# Tuning a nanobody against a phosphopantetheine-binding protein

Target sequence: MDETMQVIHRYIMSRDDDLKEEVGLDDDLFASGILDSMGLLGLVSHLEDVYQTNIDLSEIDIDKISTIRKISLELVPTTSAE

Starting nanobody, numbered sequentially along the chain: EVQLVESGGGLVQAGGFLRLSCELRGSILSLYPMAWFRQAPGKEREFVAGMSRRTYYAEFVKGRFTISRDNAKSTVYLQMSSLKPEDTAIYFCARVAMEIPGTILRLYYYWGRGTQVTVSS

The predicted pose of the binder on its target:
């Protein structure tokens, strides 16, 4: 699990004290009810702060942000390689 | 017709506190996620706090604000403490809906008119 996926995973686990099992990187977050509209806004706000960026959710394909792995790839900038 | 009416803003000194209220009319409060946003002059509107099944806070809040609701009064609150000059902004209440026409995510907001919070040093 790379660094970005760890940030997302930690945030999700910290928000739900009733989660008995770890959320998998490929578990569907919306179909499971782990994220709703407010959970998504909270997560995006967190990522914007951590990565000092703005994340635009307009026109986003829900299938591209349905899992931790997908969110890390779609919403978090990858251009800071150097 | 859905309407949101914010109140409770004003001028306070740094370190002070305020409680903002947002009355939801024309809809059932308990059925919807609700959020507070703020907008300082010349800046974009930003998320402050939200609630649905759980509560969520922007990192700058750092435990100073608490969102709550009273379904009997159809009202959402933002209890603000340890206020700082950088908290100066218009605070907006919003009812948030998520729709997925096809596969495209859409967030719809019903906005109030906002209430001014000014924190002097």
């Amino acid at each position: 699990m790379d660094e970005t996926m760890q940030v997302i995973h930690r945030y999700i686990m910290s928000r739900d004290d009733d989660l008995k099992e770890e959320v998998g990187l490929d578990d569907d977050l919306f179909a499971s009810g782990i994220l709703d509209s407010m959970g998504l806004l909270g997560l995006v706000s967190h990522l914007e702060d951590v990565y000092q960026t703005n994340i635009d959710l307009s026109e986003i394909d829900i299938d591209k942000i349905s899992t931790i792995r997908k969110i890390s790839l779609e919403l978090v900038p990858t251009t800071s390689a150097e | 017709e859905v309407q949101l009416v914010e109140s409770g803003g004003g001028l306070v000194q740094a370190g002070g506190f305020l409680r903002l209220s947002c009355e939801l009319r024309g809809s059932i409060l308990s059925l919807y996620p609700m959020a507070w946003f703020r907008q300082a002059p010349g800046k974009e509107r930003e998320f402050v706090a939200g609630m649905s099944r759980r509560t969520y806070y922007a990192e700058f809040v750092k435990g100073r604000f608490t969102i709550s609701r009273d379904n009997a009064k159809s009202t959402v609150y933002l209890q603000m403490s340890s206020l700082k000059p950088e908290d100066t902004a218009i605070y907006f209440c919003a009812r948030v809906a998520m729709e997925i026409p096809g596969t495209i995510l859409r967030l719809y907001y019903y906005w109030g008119r906002g209430t001014q919070v000014t924190v002097s040093s």

All structures and binding outcomes here are computed predictions, not laboratory measurements.

## Step 1: R54→L and Y56→K

With R54→L and Y56→K in CDR2, the nanobody ranks far worse than the starting design, our initial baseline. R54 forms salt bridges with target D16 and D18 and hydrogen-bonds to the backbone of target R15, while Y56 rests against target R15, M38, G39 and G42. The variant has no reliable placement on the target, and either substitution could be responsible.

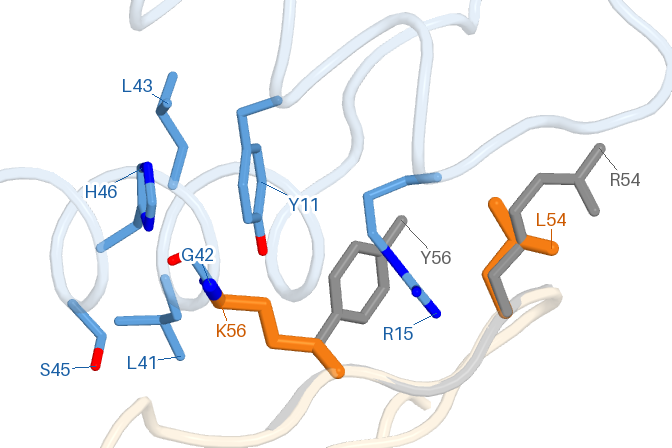
R54→L and Y56→K, overlaid on the earlier pose near target Y11, R15 and G42, with old side chains gray, new ones orange and target residues blue. Here and below, any dashes link polar atoms that lie close in one sampled model; a bond that most other predictions lack is treated as absent in the text.

## Step 2: P33→D and Y56→K

Pairing P33→D in CDR1 with Y56→K is predicted to weaken binding. The aspartate trades proline's packing on target M38 for a hydrogen bond to target S37. The lysine keeps target M38 and G39 but loses R15 and G42, so the new bond may not repay the lost packing.

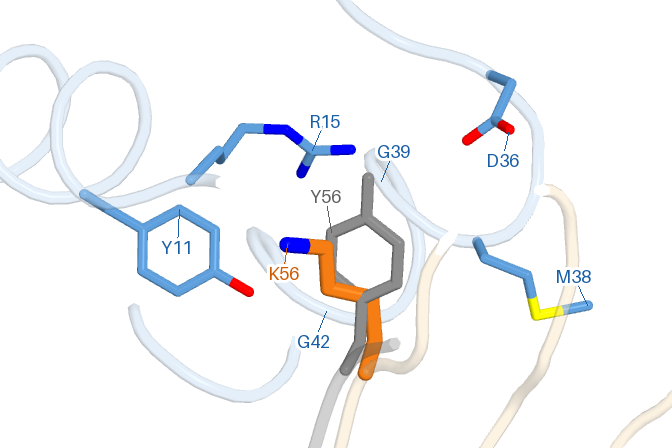
Y56→K beside target R15, M38, G39 and G42.

## Step 3: P33→I

P33→I alone is predicted to be very harmful. Proline lies against target M38, and with isoleucine the complex can no longer be modelled with confidence. Both are nonpolar, so proline's compact shape or its hold on the loop backbone may be what matters.

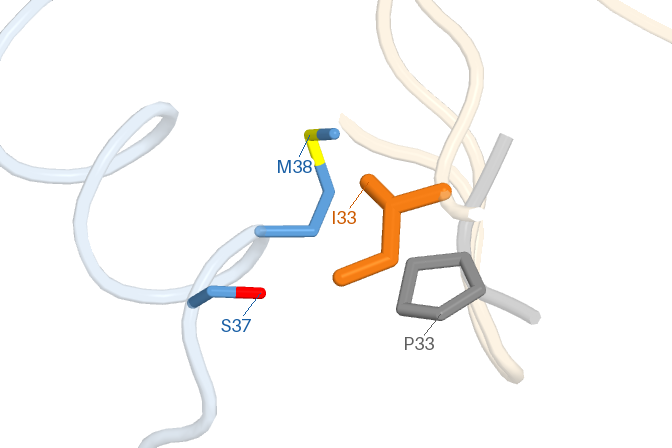
P33→I next to target S37 and M38.

## Step 4: E59→N

E59→N in CDR2 ranks better. The binder's glutamate hydrogen-bonds to target H46 but sits close to another negative charge, target D49. Neutral asparagine hydrogen-bonds to both helix residues, apparently turning a repulsion into an attraction. This design becomes the baseline.

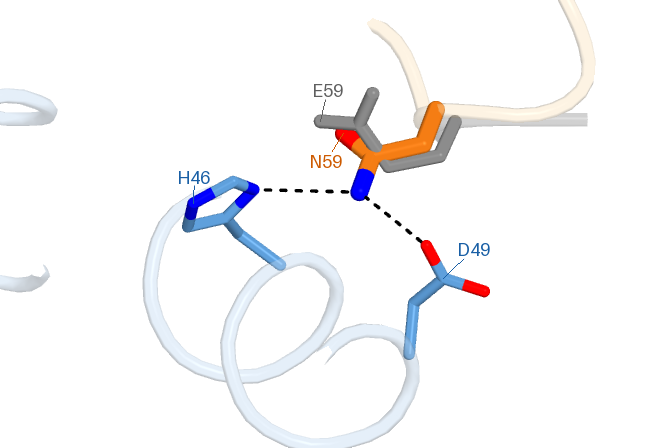
E59→N with target H46 and D49.

## Step 5: R54→L and T103→S

The predicted effect of R54→L with T103→S is positive, and both carry forward. Leucine gives up arginine's polar bonds but still packs on target D16, while the binder's neighboring R53 picks up a salt bridge to that aspartate, perhaps compensating. In CDR3, serine preserves threonine's hydrogen bond to target D61 and its backbone pairing with target I62. Neither substitution can be credited separately.

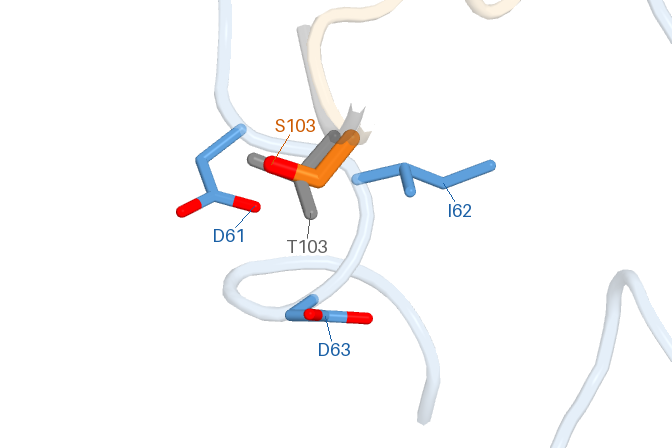
T103→S near target D61, I62 and D63.

## Step 6: M34→E and Y56→I

M34→E together with Y56→I is predicted to be harmless but no improvement, so the baseline stays. CDR1 position 34 only grazes target M38 with either side chain. Isoleucine keeps just M38 from tyrosine's broad footprint on the target helices. New packing by binder P33 and S52 on that methionine may offset the loss.

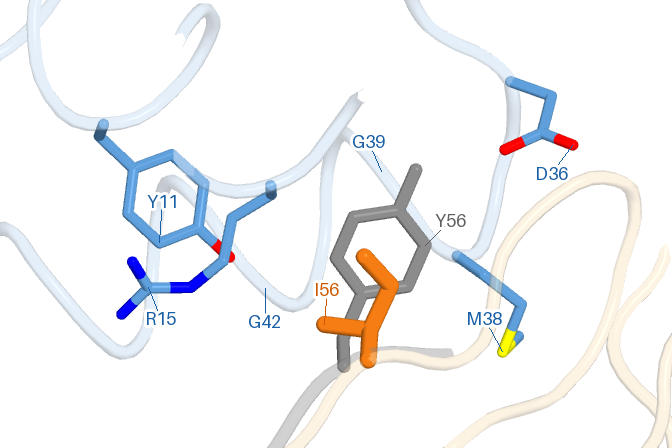
Y56→I among target Y11, R15, M38, G39 and G42.

## Step 7: Y56→F and S103→Y

The variant carrying Y56→F and S103→Y is predicted to bind more weakly. Phenylalanine retains all of tyrosine's packing partners. At 103, the backbone still pairs with target I62, but the hydrogen bond to target D61 disappears. That is a plausible cost, although the missing hydroxyl at 56 could also matter.

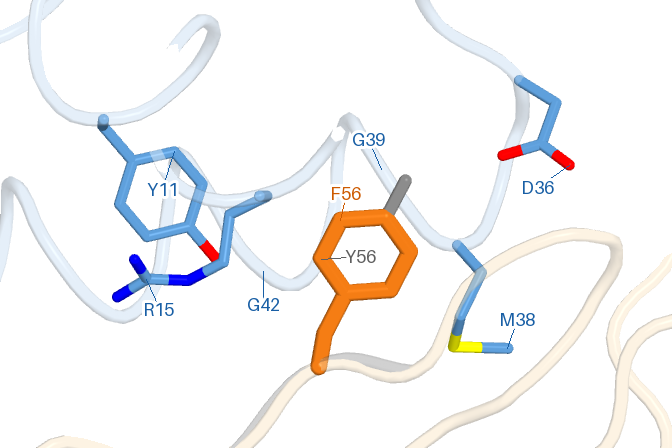
Y56→F against target Y11, R15, M38, G39 and G42.

## Step 8: G50→W and V96→T

Combining G50→W in CDR2 with V96→T in CDR3 ranks far worse, and no convincing complex emerges. G50 lies at the edge of target M38, where tryptophan may not fit. V96 packs on target M38 and L41, nonpolar partners that probably suit threonine's hydroxyl poorly.

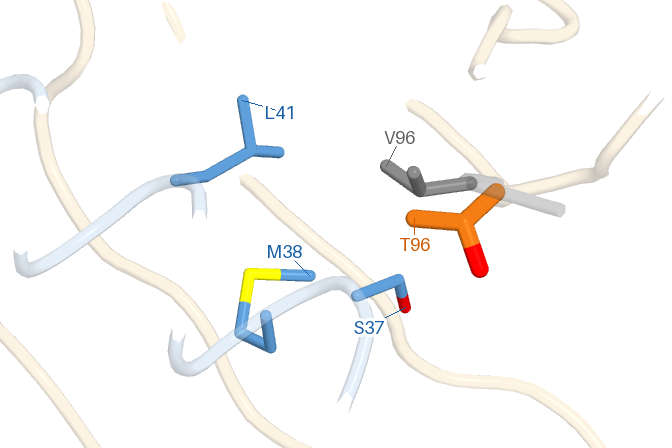
V96→T, overlaid on the earlier pose beside target S37, M38 and L41.

## Step 9: Y56→K

On its own, Y56→K has a strongly negative predicted effect. Tyrosine spreads across target Y11, R15, M38, G39 and G42, whereas lysine leaves the binding mode uncertain. Since isoleucine was tolerated in step 6, the likely problem is a positive charge on a largely nonpolar patch next to target R15.

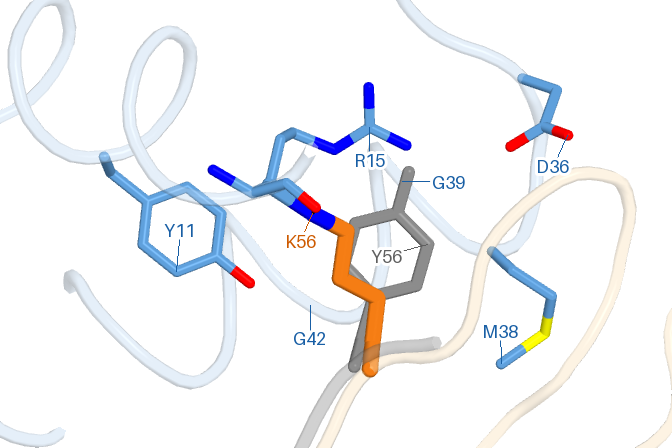
Y56→K near target Y11, R15 and M38.

## Step 10: N59→K and R106→A

N59→K plus R106→A is predicted to weaken binding sharply. Lysine forms a salt bridge with target D49 but gives up asparagine's hydrogen bonds to target H46 and D49. CDR3 position 106 has no steady target contact before or after. The lost bonds, or an indirect effect of removing the arginine, may outweigh the new charge pairing.

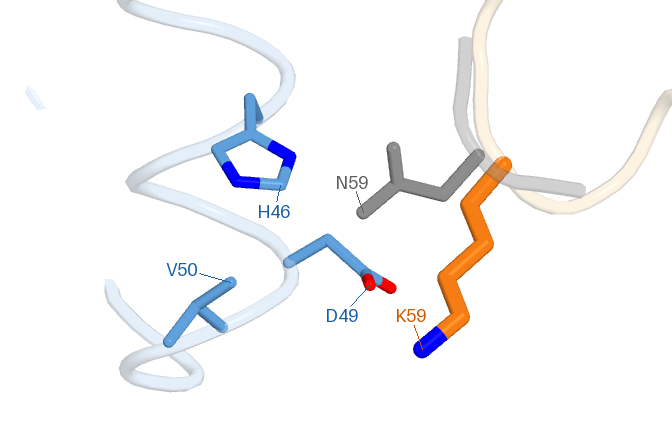
N59→K beside target H46, D49 and V50.

## Step 11: N59→E and I104→T

With N59→E and I104→T, the design ranks worse. Glutamate again faces the like charge of target D49, and asparagine's hydrogen bonds are gone, consistent with step 4. In CDR3, threonine keeps isoleucine's contact with target E59 but not with target D61, which also loses its bond to binder S103.

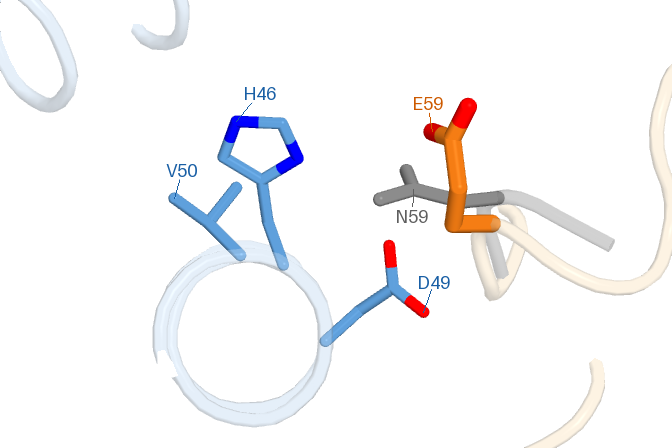
N59→E near target H46, D49 and V50.

## Step 12: G50→D and L107→Q

The pair G50→D and L107→Q is predicted to be very harmful, leaving no trustworthy pose. Aspartate adds a charge where glycine skims target M38, and glutamine replaces a CDR3 leucine resting on target L41. Both bring polar groups to a greasy stretch of helix, which may explain the drop.

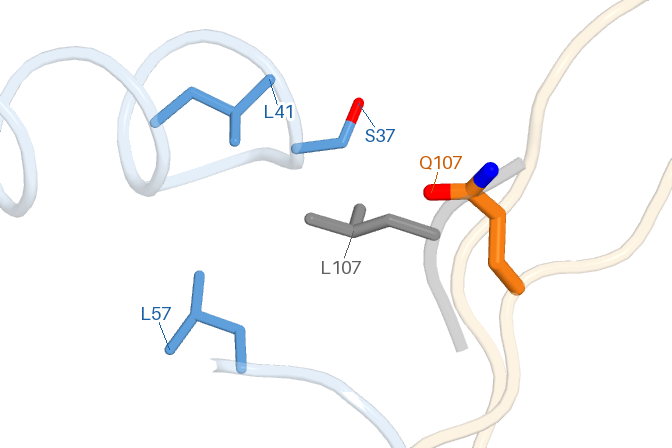
L107→Q with target S37, L41 and L57.

## Step 13: S52→W and I104→R

For S52→W with I104→R, the predicted effect is negative. In CDR2, tryptophan replaces serine's hydrogen bond to target D36 with packing on target D36 and M38, while the binder's framework F47 loses touch with that methionine. Arginine swaps packing on target E59 and D61 for a salt bridge to the glutamate. The gains apparently fall short of the losses.

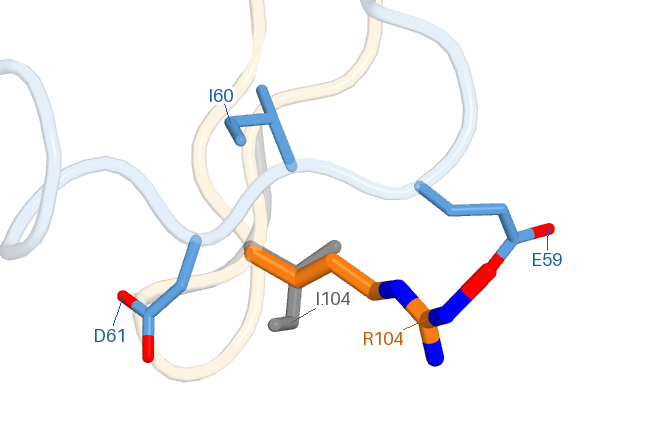
I104→R by target E59, I60 and D61.

## Step 14: R53→K and L54→F

R53→K alongside L54→F is predicted to weaken binding. Arginine makes salt bridges with target D16 and D18, but lysine, despite its matching charge, only brushes target D16 and D36. Phenylalanine packs on target D16 as leucine does, so the missing salt bridges are the likelier cause.

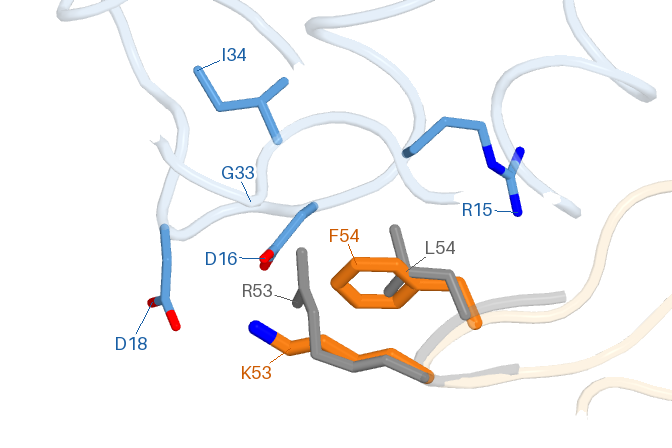
R53→K and L54→F near target R15, D16 and D18.

## Step 15: R53→S and N59→E

Making both R53→S and N59→E gives a design that ranks worse. Serine is short and uncharged, and loses the salt bridges to target D16 and D18. Glutamate once more brings negative charge up to target D49 in place of hydrogen bonds. Both probably contribute.

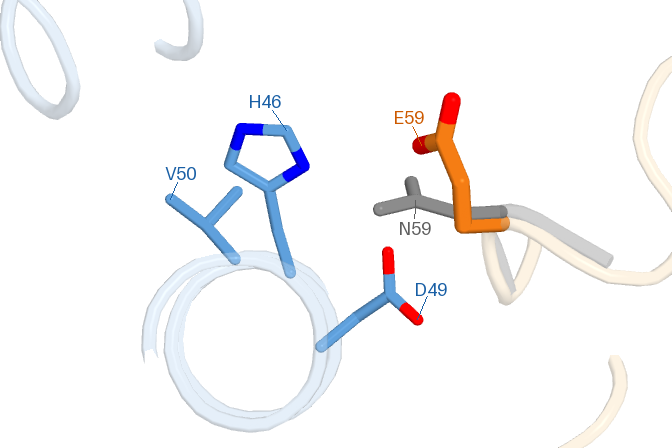
N59→E facing target H46, D49 and V50.

## Step 16: S52→I

With S52→I alone, the nanobody is predicted to bind more weakly. Isoleucine packs on target D36 and M38 but cannot supply serine's hydrogen bond to the aspartate. Binder F47 and M98 also lose contact with target M38 and F30, respectively. As with tryptophan, extra bulk seems a poor exchange for a small hydroxyl.

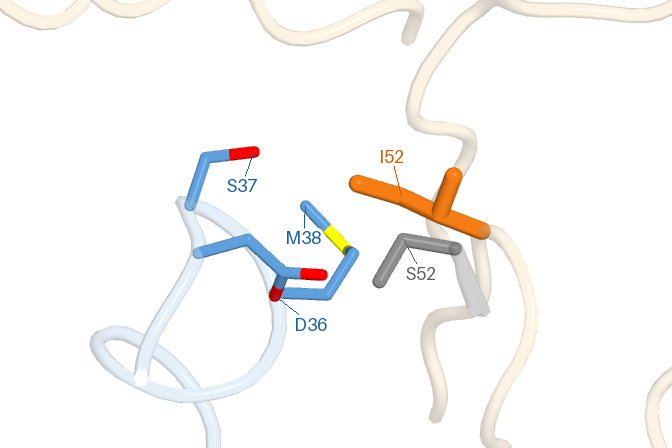
S52→I beside target D36, S37 and M38.

## Step 17: M51→Q and L105→K

M51→Q with L105→K is predicted to strengthen binding, giving a new baseline. CDR2 position 51 scarcely reaches target M38 either way. In CDR3, lysine keeps leucine's packing on target I62, drops target I60, and shifts its backbone hydrogen bond from I60 to I62.

Binder P33 and S52 gain contact with target M38, and framework F37 with target L41, while others lapse, including binder S103's bond to target D61. These mixed changes don't clearly explain the improvement.

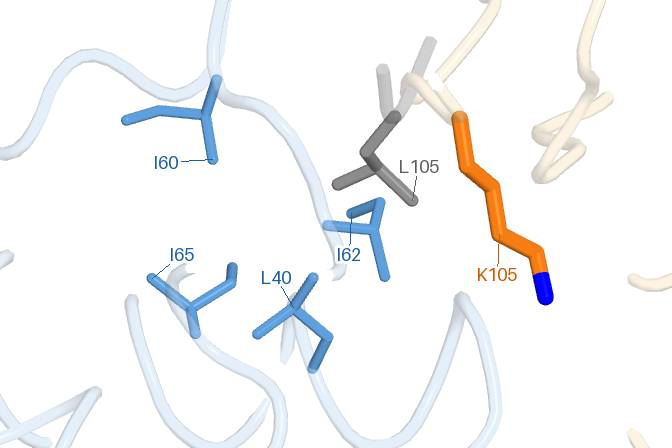
L105→K among target L40, I60, I62 and I65.

## Step 18: Y109→D

Y109→D in CDR3 ranks far worse. Tyrosine packs on target L41, while aspartate finds no steady partner and the whole pose shifts. Binder F37 also leaves that leucine, and binder V96 loses its backbone hydrogen bond to target S37. Covering the leucine seems to help hold the nanobody in place.

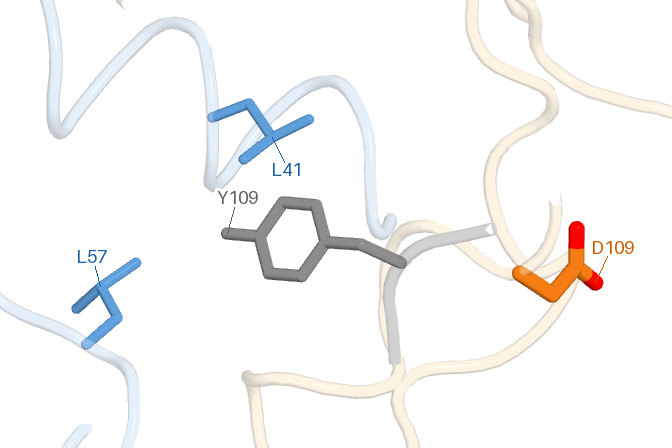
Y109→D near target L41 and L57.

## Step 19: P33→M and S52→K

Together, P33→M and S52→K are predicted to weaken binding greatly. Methionine extends proline's contact with target M38 to D36 and S37, but lysine loses serine's hydrogen bond to target D36 and its packing on M38. Binder V96 and M98 lose nearby contacts too, suggesting that the longer side chains crowd this site.

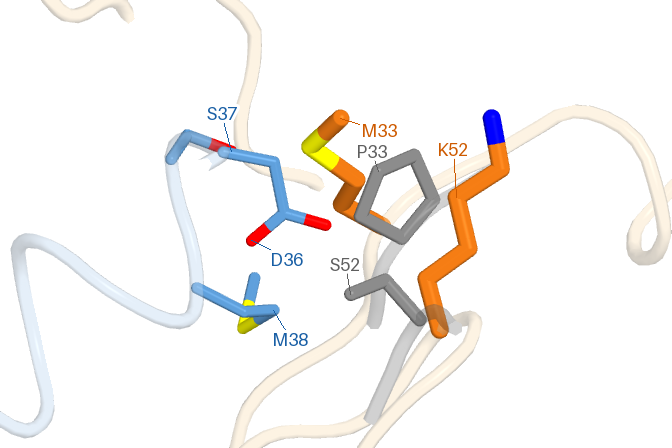
P33→M and S52→K around target D36, S37 and M38.

## The resulting design

The best design is the one from step 17, carrying M51→Q, R54→L, E59→N, T103→S and L105→K. It ranks far better than the start, and its interface is predicted with confidence.

Final sequence: EVQLVESGGGLVQAGGFLRLSCELRGSILSLYPMAWFRQAPGKEREFVAGQSRLTYYANFVKGRFTISRDNAKSTVYLQMSSLKPEDTAIYFCARVAMEIPGSIKRLYYYWGRGTQVTVSS

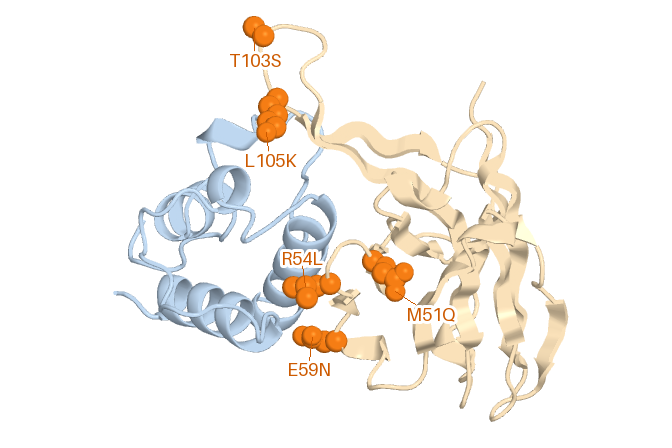
The final complex, with the target pale blue, the binder pale orange and side chains that differ from the start as orange spheres.

## What this target wants from a binder

The predictions favor nonpolar cover for the target helix bearing L40, L41 and M38. Binder P33, A35, F37, F47, V96, M98, L107 and Y109 provide it, with Y56 reaching across to target Y11 and R15. Position 56 can take isoleucine, at least alongside M34→E.

Around that core, they favor well-fitted polar groups on the binder: a small serine at 52 for target D36, arginine at 53 for target D16, and neutral asparagine at 59 for target H46 and D49. CDR3 adds backbone pairing with target I62 and a salt bridge from R106 to target E59.

They argue against charge at binder positions 56, 59 and 109, against bulk at 52, and against replacing P33. G50 also looks safer left alone, though it was only changed in pairs. A new salt bridge is no guarantee of a predicted gain, particularly when it costs existing hydrogen bonds or packing.